The target is actin-related protein 2/3 complex subunit 3 from Rhabditida: MPAYHSKFDTEIRVLPLGNTNMGKLPIRTNFKGPAPQTTQEDIIDEALNYFKPNIFFREFEIKGPADRTLIYLIFYITECLRKLQKSPNKIAGQKDLNALALSHLLPIPGENGFPLNSMYKAPQSKPDEDEMRAYLQQIRQELGVRLCELAFPDPQDRPSKWWLCFSRRRFMDKGLVGQGVNL

The starting nanobody, numbered sequentially along its chain: QVQLVETGGGLVQAGGSLRLSCAASGRTDDLFLMAWFRQAPGTEREFVALIFYDGITRYADSVKGRFVISRDNDKNMAYLQMNSLKSEDTAIYYCGALDIDDLPYIESLYDLSYWGQGTQVTVSS

A model of the two together, with the target as the first chain:
Amino acid sequence: MPAYHSKFDTEIRVLPLGNTNMGKLPIRTNFKGPAPQTTQEDIIDEALNYFKPNIFFREFEIKGPADRTLIYLIFYITECLRKLQKSPNKIAGQKDLNALALSHLLPIPGENGFPLNSMYKAPQSKPDEDEMRAYLQQIRQELGVRLCELAFPDPQDRPSKWWLCFSRRRFMDKGLVGQGVNL
Amino acid sequence: QVQLVETGGGLVQAGGSLRLSCAASGRTDDLFLMAWFRQAPGTEREFVALIFYDGITRYADSVKGRFVISRDNDKNMAYLQMNSLKSEDTAIYYCGALDIDDLPYIESLYDLSYWGQGTQVTVSS
Repeated sequence: MPAYHSKFDTEIRVLPLGNTNMGKLPIRTNFKGPAPQTTQEDIIDEALNYFKPNIFFREFEIKGPADRTLIYLIFYITECLRKLQKSPNKIAGQKDLNALALSHLLPIPGENGFPLNSMYKAPQSKPDEDEMRAYLQQIRQELGVRLCELAFPDPQDRPSKWWLCFSRRRFMDKGLVGQGVNL
Repeated sequence: QVQLVETGGGLVQAGGSLRLSCAASGRTDDLFLMAWFRQAPGTEREFVALIFYDGITRYADSVKGRFVISRDNDKNMAYLQMNSLKSEDTAIYYCGALDIDDLPYIESLYDLSYWGQGTQVTVSS
């Protein structure tokens, strides 16, 4: 079974976040942050579309800087789904995922708890670190909004079981938050 | 307890088309995904295509652009439209399905909950 890697690593020149090996991809968003803007399909669309087939891999070869951003977003989707387990409706889910997106407890490359420190370069200066935190927050905010559109086909009901069934699954047996830790 | 039955196999000339059907019966309310796999003589079973309950699809590289998987949740059917067939597509085609309750316990998509008995597709040159 082939893994699904980001097409952006082969279709465009991916600019890195600062001096790291993680891609700074354009996104379609109204959230403030450093991401370049686009009106086209973006890395967040890829993450949501590739999540279900990719979540089954225990090992995943990184093909480039856009893949590193895709992998981060897949990890983040798993955290979103854990949060959504207790959401009674879409409005509550949107509130819960917005709080998660703004959390200061989510690690970045180089910090204790980031699951793939051996494969990601840490930011080497405070300005690069600040840009990475702002970018990752921006993509988390946008992803949370789009995920709620998908996970709550009826906005008055709990999230779809077809998303929540992944709430205990860990991509590559790793996560952005330690097992059993709630944010 | 789900039973899967494939139909639509047969003999076709290279460049031709076939449509396979997979009918699911029994307790079908929780089928998270349906998939097509194939096995040629002397080879391992290989992934062809899958479709999730919500319509998201994935394909093996060898069939991308030629095959289209679809699903009718109301009829408990999955379909594989096979176009531009090649001799290397000759195989027994198996329908598989994953019960959502088995999802936490599988190690790969080869560990599907249910399998059909298969239907032969033969592509002649």

All the structures and binding outcomes here come from computation, and none has been measured.

What does Leu103Met do in the nanobody's CDR3?

Result: Computed binding goes up, and this mutant becomes the reference. Like leucine, methionine lies against the target's Phe56, Cys165 and Phe166, with its backbone hydrogen-bonded to Arg169. Its flexible chain may settle more easily into this hydrophobic patch, though small contact shifts elsewhere leave the cause uncertain.

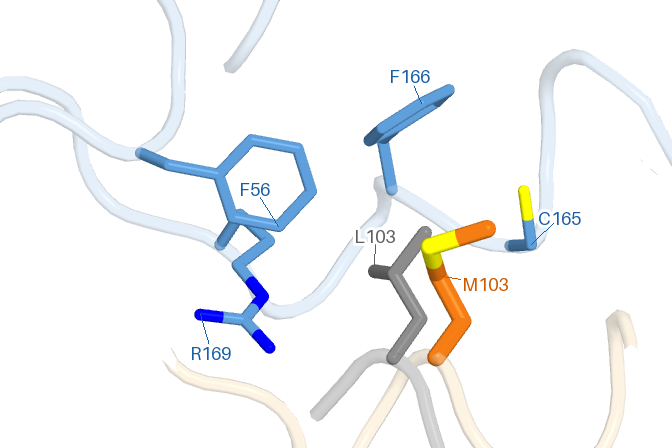
Leu103Met beside target Phe56, Cys165, Phe166 and Arg169, with the old side chain gray, the new orange and the target blue. Throughout, dashed lines are the polar contacts of just the one model drawn; the description keeps to bonds found in a majority of the models.

How does the nanobody take Asp30Gln in CDR1 with Tyr53Gln in CDR2?

Result: Computed binding holds about level, so the reference stays. Gln30 gives up aspartate's salt bridge to target Lys161. Gln53 still rests on the target's Trp162 but lacks tyrosine's hydrogen bond to Lys52. New packing by the binder's Phe47 and Phe52 may offset these losses.

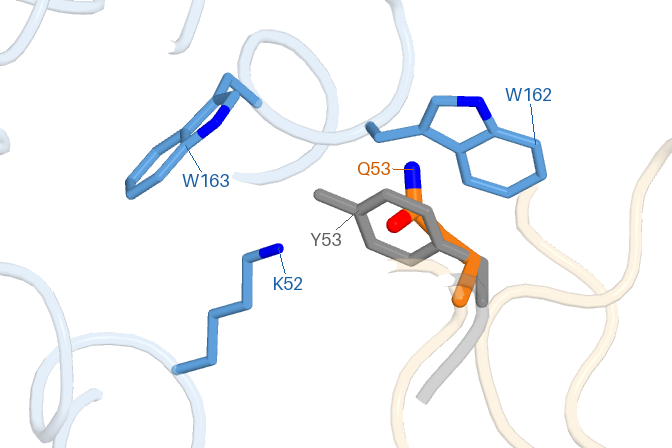
Tyr53Gln near target Lys52, Trp162 and Trp163.

What about Tyr53Phe on its own?

Result: The modelled interface deteriorates. The ring stays against target Trp162, but without a hydroxyl it cannot hydrogen-bond to target Lys52. That may contribute, although the glutamine mutant lost the same bond at no net cost.

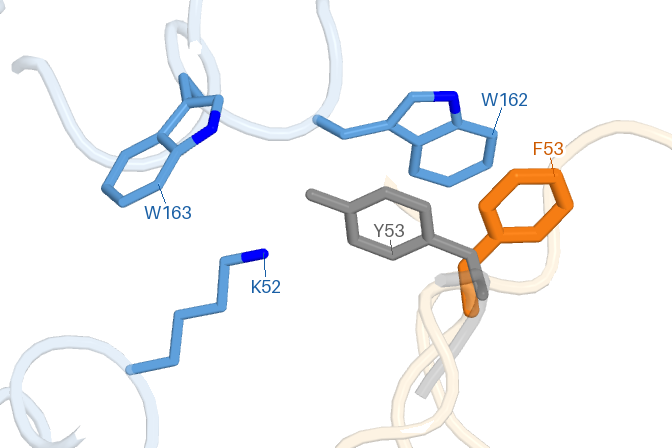
Tyr53Phe with target Lys52, Trp162 and Trp163.

And Tyr53Ser?

Result: Computed binding goes down. Serine still touches target Trp162, but its short side chain makes no bond to target Lys52, which also loses contact with the binder's Phe32. A hydroxyl alone apparently cannot stand in for tyrosine.

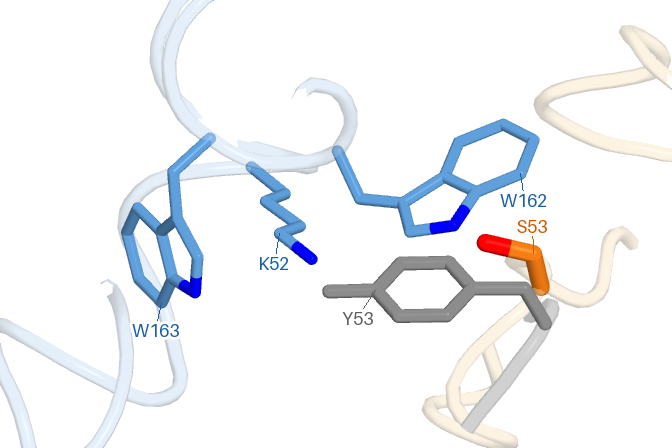
Tyr53Ser alongside target Lys52, Trp162 and Trp163.

What happens when Phe52Leu in CDR2 joins Ile106Pro and Ser108Tyr in CDR3?

Result: The modelled interface deteriorates. Leu52 only grazes the target's Lys52, and Pro106 keeps the backbone bond to target Arg169 but leaves Phe56. Tyr108 finds the target's Arg58, yet the pose shifts and the binder's Asp54 loses its salt bridge to target Lys52. No single swap can be blamed.

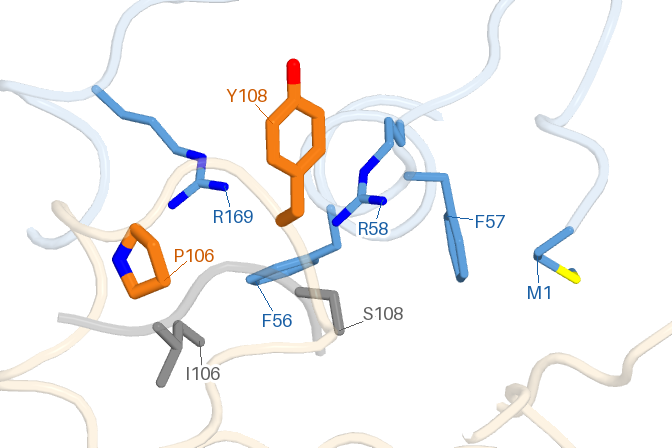
Ser108Tyr and Ile106Pro among target Met1, Phe56, Phe57, Arg58 and Arg169.

How do the neighbouring swaps Phe52Arg and Tyr53Asn fare?

Result: Computed binding goes down sharply. The complex can no longer be placed reliably, so there are no new contacts to read. Both old rings touched the target's Lys52, and removing them while bringing a positive charge near that lysine is a plausible cause.

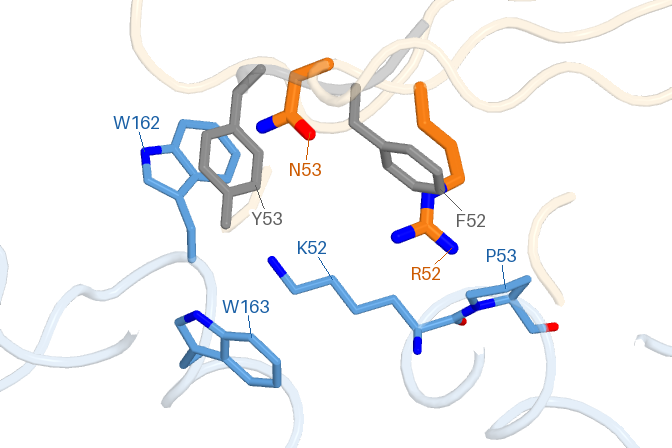
Phe52Arg and Tyr53Asn with target Lys52, Pro53, Trp162 and Trp163.

What comes of combining Tyr59Asp in CDR2 with Ile100Arg and Ile106Thr in CDR3?

Result: This mutant's modelled interface deteriorates. Binder position 59 has no lasting contact either way. Arg100 retains isoleucine's packing on target Lys161, Trp162 and Cys165, but brings a like charge close to the lysine. Thr106 keeps its backbone bond while losing target Phe56. Repulsion and lost packing could both contribute.

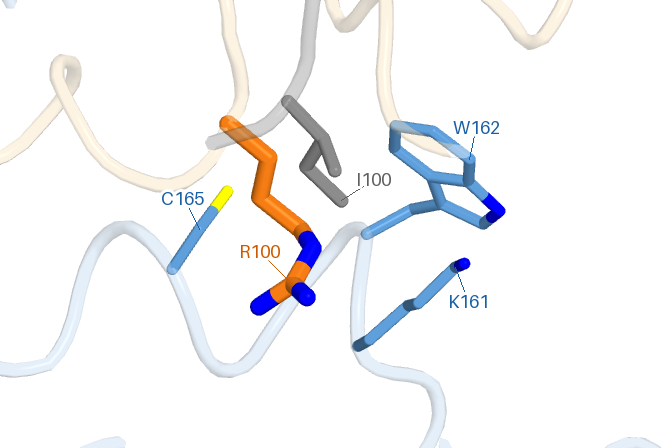
Ile100Arg against target Lys161, Trp162 and Cys165.

What does Phe52Val do alone?

Result: Computed binding goes down. Phenylalanine lay against the target's Lys52, whereas valine holds no stable contact and is probably too short to reach. New contacts from the binder's Leu98 and Pro104 do not make up the difference.

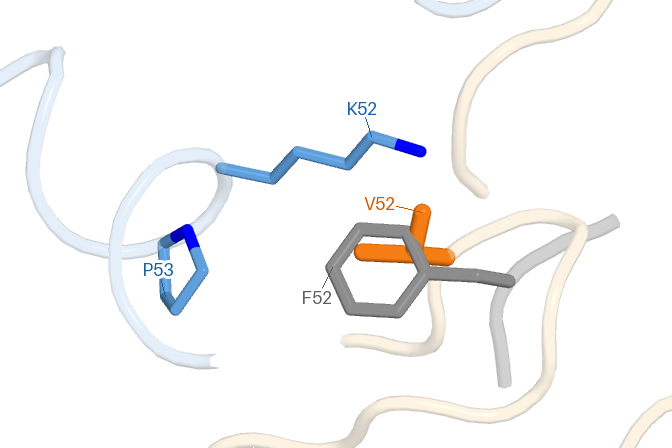
Phe52Val near target Lys52 and Pro53.

How does the nanobody respond to Phe32Leu in CDR1, Arg58Asn in CDR2 and Tyr105Glu in CDR3?

Result: The modelled interface improves greatly, making this the new reference. Leu32 keeps the target's Trp162, Cys165 and Phe166 while releasing Lys52. The binder's Arg58 had hydrogen-bonded to target Tyr4 and the Asn49 backbone. Asn58 instead bonds to the target's Pro2 backbone and nestles against Met1, Tyr4 and Pro53.

Glu105, like the tyrosine before it, only brushes target Arg169, though its charge may suit that basic neighbourhood. The binder's Phe52 now spans target Lys52, Pro53, Phe56 and Phe166. The credit belongs to the three swaps together.

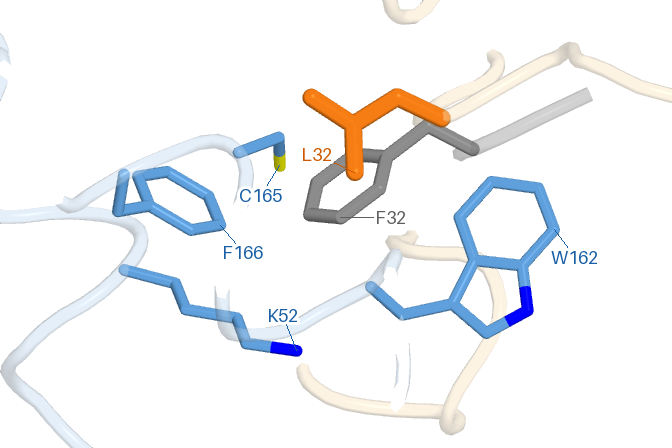
Phe32Leu beside target Lys52, Trp162, Cys165 and Phe166.

On this reference, what is the effect of Phe52Leu with Tyr53Phe?

Result: Computed binding goes down. Leu52 holds the target's Lys52 but lets go of Pro53, Phe56 and Phe166, while Phe53 sits on target Trp162 as tyrosine did. The shrunken footprint at binder position 52 is the likeliest explanation.

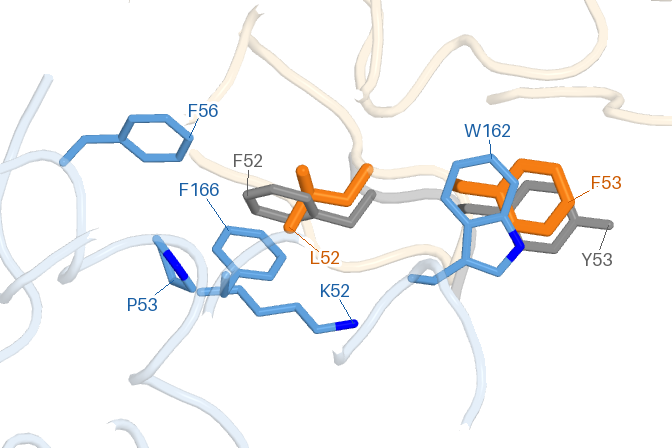
Phe52Leu and Tyr53Phe with target Lys52, Pro53, Phe56, Trp162 and Phe166.

What about Leu50Ala, Phe52Gln and Tyr53Phe, all in CDR2?

Result: The modelled interface deteriorates. Ala50 loses leucine's faint touch on target Met1, and Phe53 stays on target Trp162. Gln52 reaches only the target's Lys52, suggesting that a polar chain poorly replaces a ring among these hydrophobic neighbours.

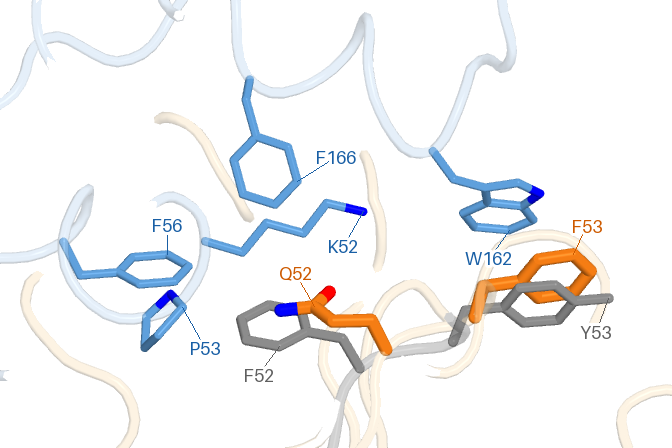
Phe52Gln and Tyr53Phe among target Lys52, Pro53, Phe56, Trp162 and Phe166.

How does Phe52Leu fare alongside the CDR3 swaps Ile106Tyr and Glu107Gln?

Result: Down goes computed binding. Leu52 again keeps only target Lys52. Tyr106 preserves isoleucine's contacts with target Phe56 and Arg169, but neutral Gln107 forfeits a salt bridge to the target's Arg58. The binder's Met103 also loses its backbone bond to target Arg169, so several losses may add up.

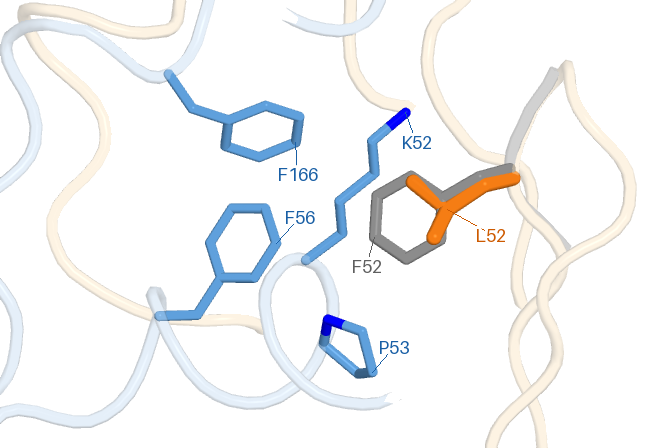
Phe52Leu with target Lys52, Pro53, Phe56 and Phe166.

What follows from Leu31Tyr in CDR1 with Phe52Leu and Ile56Leu in CDR2?

Result: The modelled interface deteriorates severely. Binder position 31 merely skims target Trp162 with either residue. Leu52 retains only the target's Lys52, and Leu56 drops that lysine while keeping Pro53. The binder's Asn58 slips off target Pro53 too, so CDR2 seems to loosen at several adjacent points.

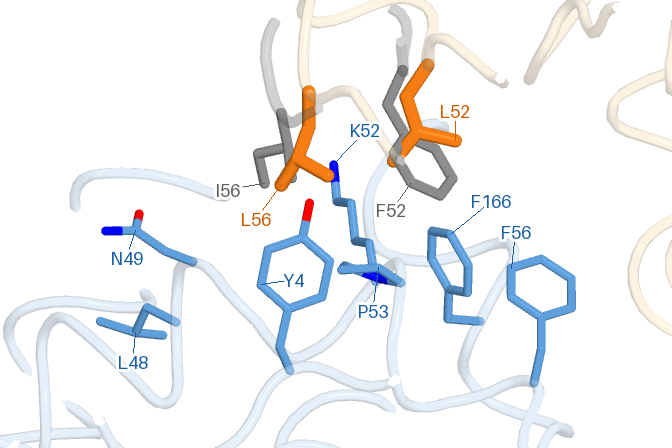
Phe52Leu and Ile56Leu near target residues including Lys52, Pro53, Phe56 and Phe166.

What does the single CDR1 swap Asp29Met do?

Result: Computed binding goes down steeply. Aspartate only lightly touched target Lys161 and Trp162, and methionine makes no lasting contact. The larger changes are nearby: the binder's Asp30 loses its salt bridge to target Lys161, and its Leu32 leaves target Trp162 and Cys165. Asp29 may therefore help position the loop.

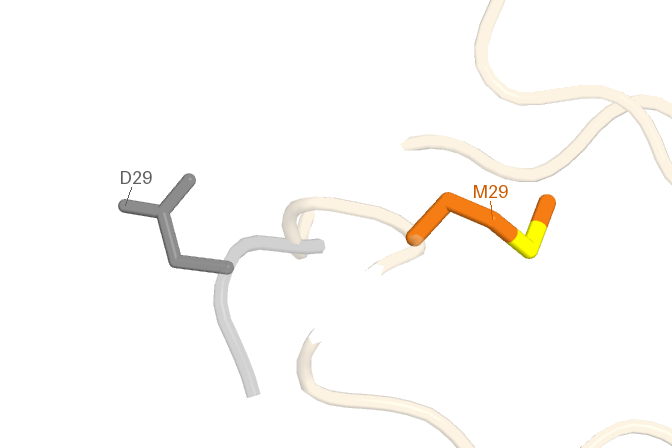
Asp29Met with the old binder laid onto the new pose and no target residue close enough to draw.

How does Leu31Tyr pair with Ile106Gln?

Result: The modelled interface deteriorates. Tyr31 grazes target Trp162 as leucine did, and Gln106 keeps both the packing on target Phe56 and the backbone bond to Arg169. The contacts offer no explanation.

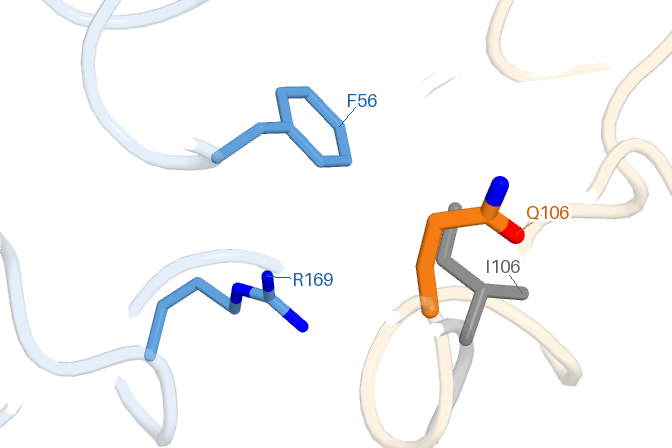
Ile106Gln beside target Phe56 and Arg169.

And Leu31Tyr by itself?

Result: Computed binding goes down. The slight touch on target Trp162 is unchanged, while in CDR3 Glu107 loses its salt bridge to the target's Arg58. Any link is unclear, but this swap could account for the previous mutant's decline without Gln106.

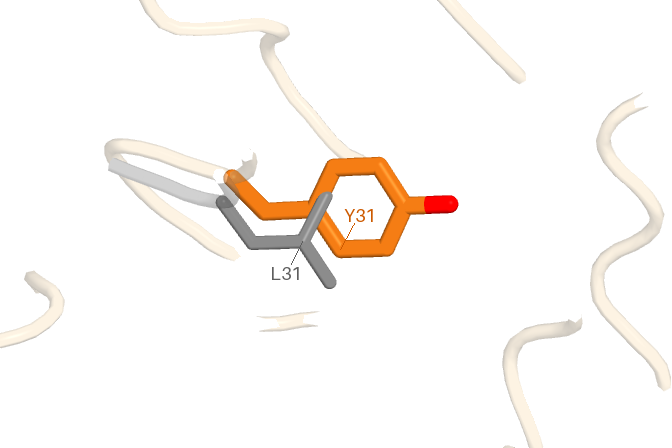
Leu31Tyr, with no target residue near enough to draw.

What happens with Asp30Asn and Met103Leu together?

Result: Computed binding goes up, and the mutant becomes the reference. Asn30 trades the salt bridge with target Lys161 for a hydrogen bond. Leu103 keeps the target's Phe56, Phe166 and the backbone bond to Arg169, and recovers Cys165, which methionine had lost in the previous reference. The binder's Ile100 gains a backbone bond to target Arg168. Methionine won earlier, so either the preference at 103 depends on context or Asn30 supplies the gain.

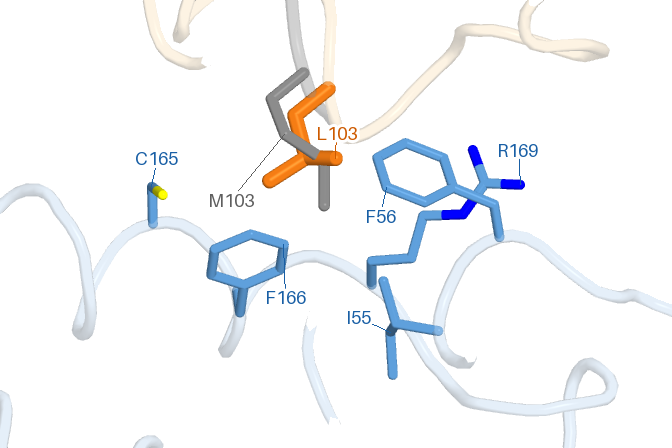
Met103Leu among target Ile55, Phe56, Cys165, Phe166 and Arg169.

That mutant is the best overall, carrying Asp30Asn, Phe32Leu, Arg58Asn and Tyr105Glu relative to the start. Its predicted binding is far better, and its interface is modelled with confidence: QVQLVETGGGLVQAGGSLRLSCAASGRTDNLLLMAWFRQAPGTEREFVALIFYDGITNYADSVKGRFVISRDNDKNMAYLQMNSLKSEDTAIYYCGALDIDDLPEIESLYDLSYWGQGTQVTVSS

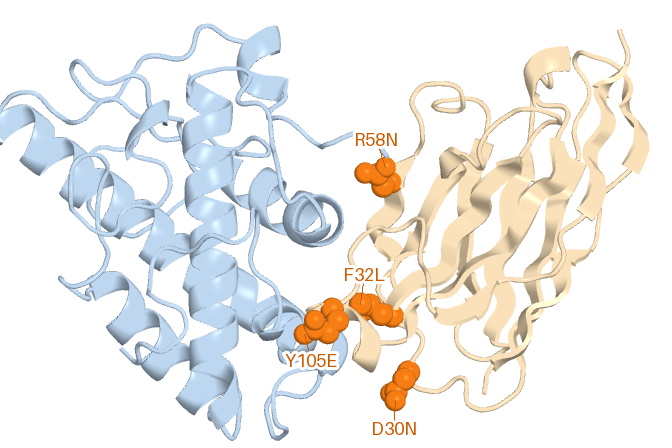
The final complex, target pale blue and binder pale orange, with side chains that differ from the start as orange spheres.

The predictions favor hydrophobic cover for the target's Phe56, Trp162, Cys165 and Phe166, supplied by the binder's Leu32, Ile100, Ile106 and leucine or methionine at 103. They also favor the binder's Phe52, which bridges target Lys52, Pro53, Phe56 and Phe166, flanked by binder Tyr53 and Ile56. Every mutant that replaced Phe52 fared worse.

Around this core, the target's basic residues appear to suit acidic or neutral polar partners: binder Asp54 for Lys52, Asn30 for Lys161, Glu107 for Arg58, and CDR3 backbone bonds for Arg168 and Arg169. The target's N-terminus is held by the binder's Asn58 and hydrophobic Phe47 and Leu109.

The predictions argue against arginine beside the target's lysines, smaller side chains at binder position 52, and phenylalanine or serine at 53. They also favor keeping the binder's Asp29 and Leu31, where methionine and tyrosine respectively lower computed binding despite little direct contact.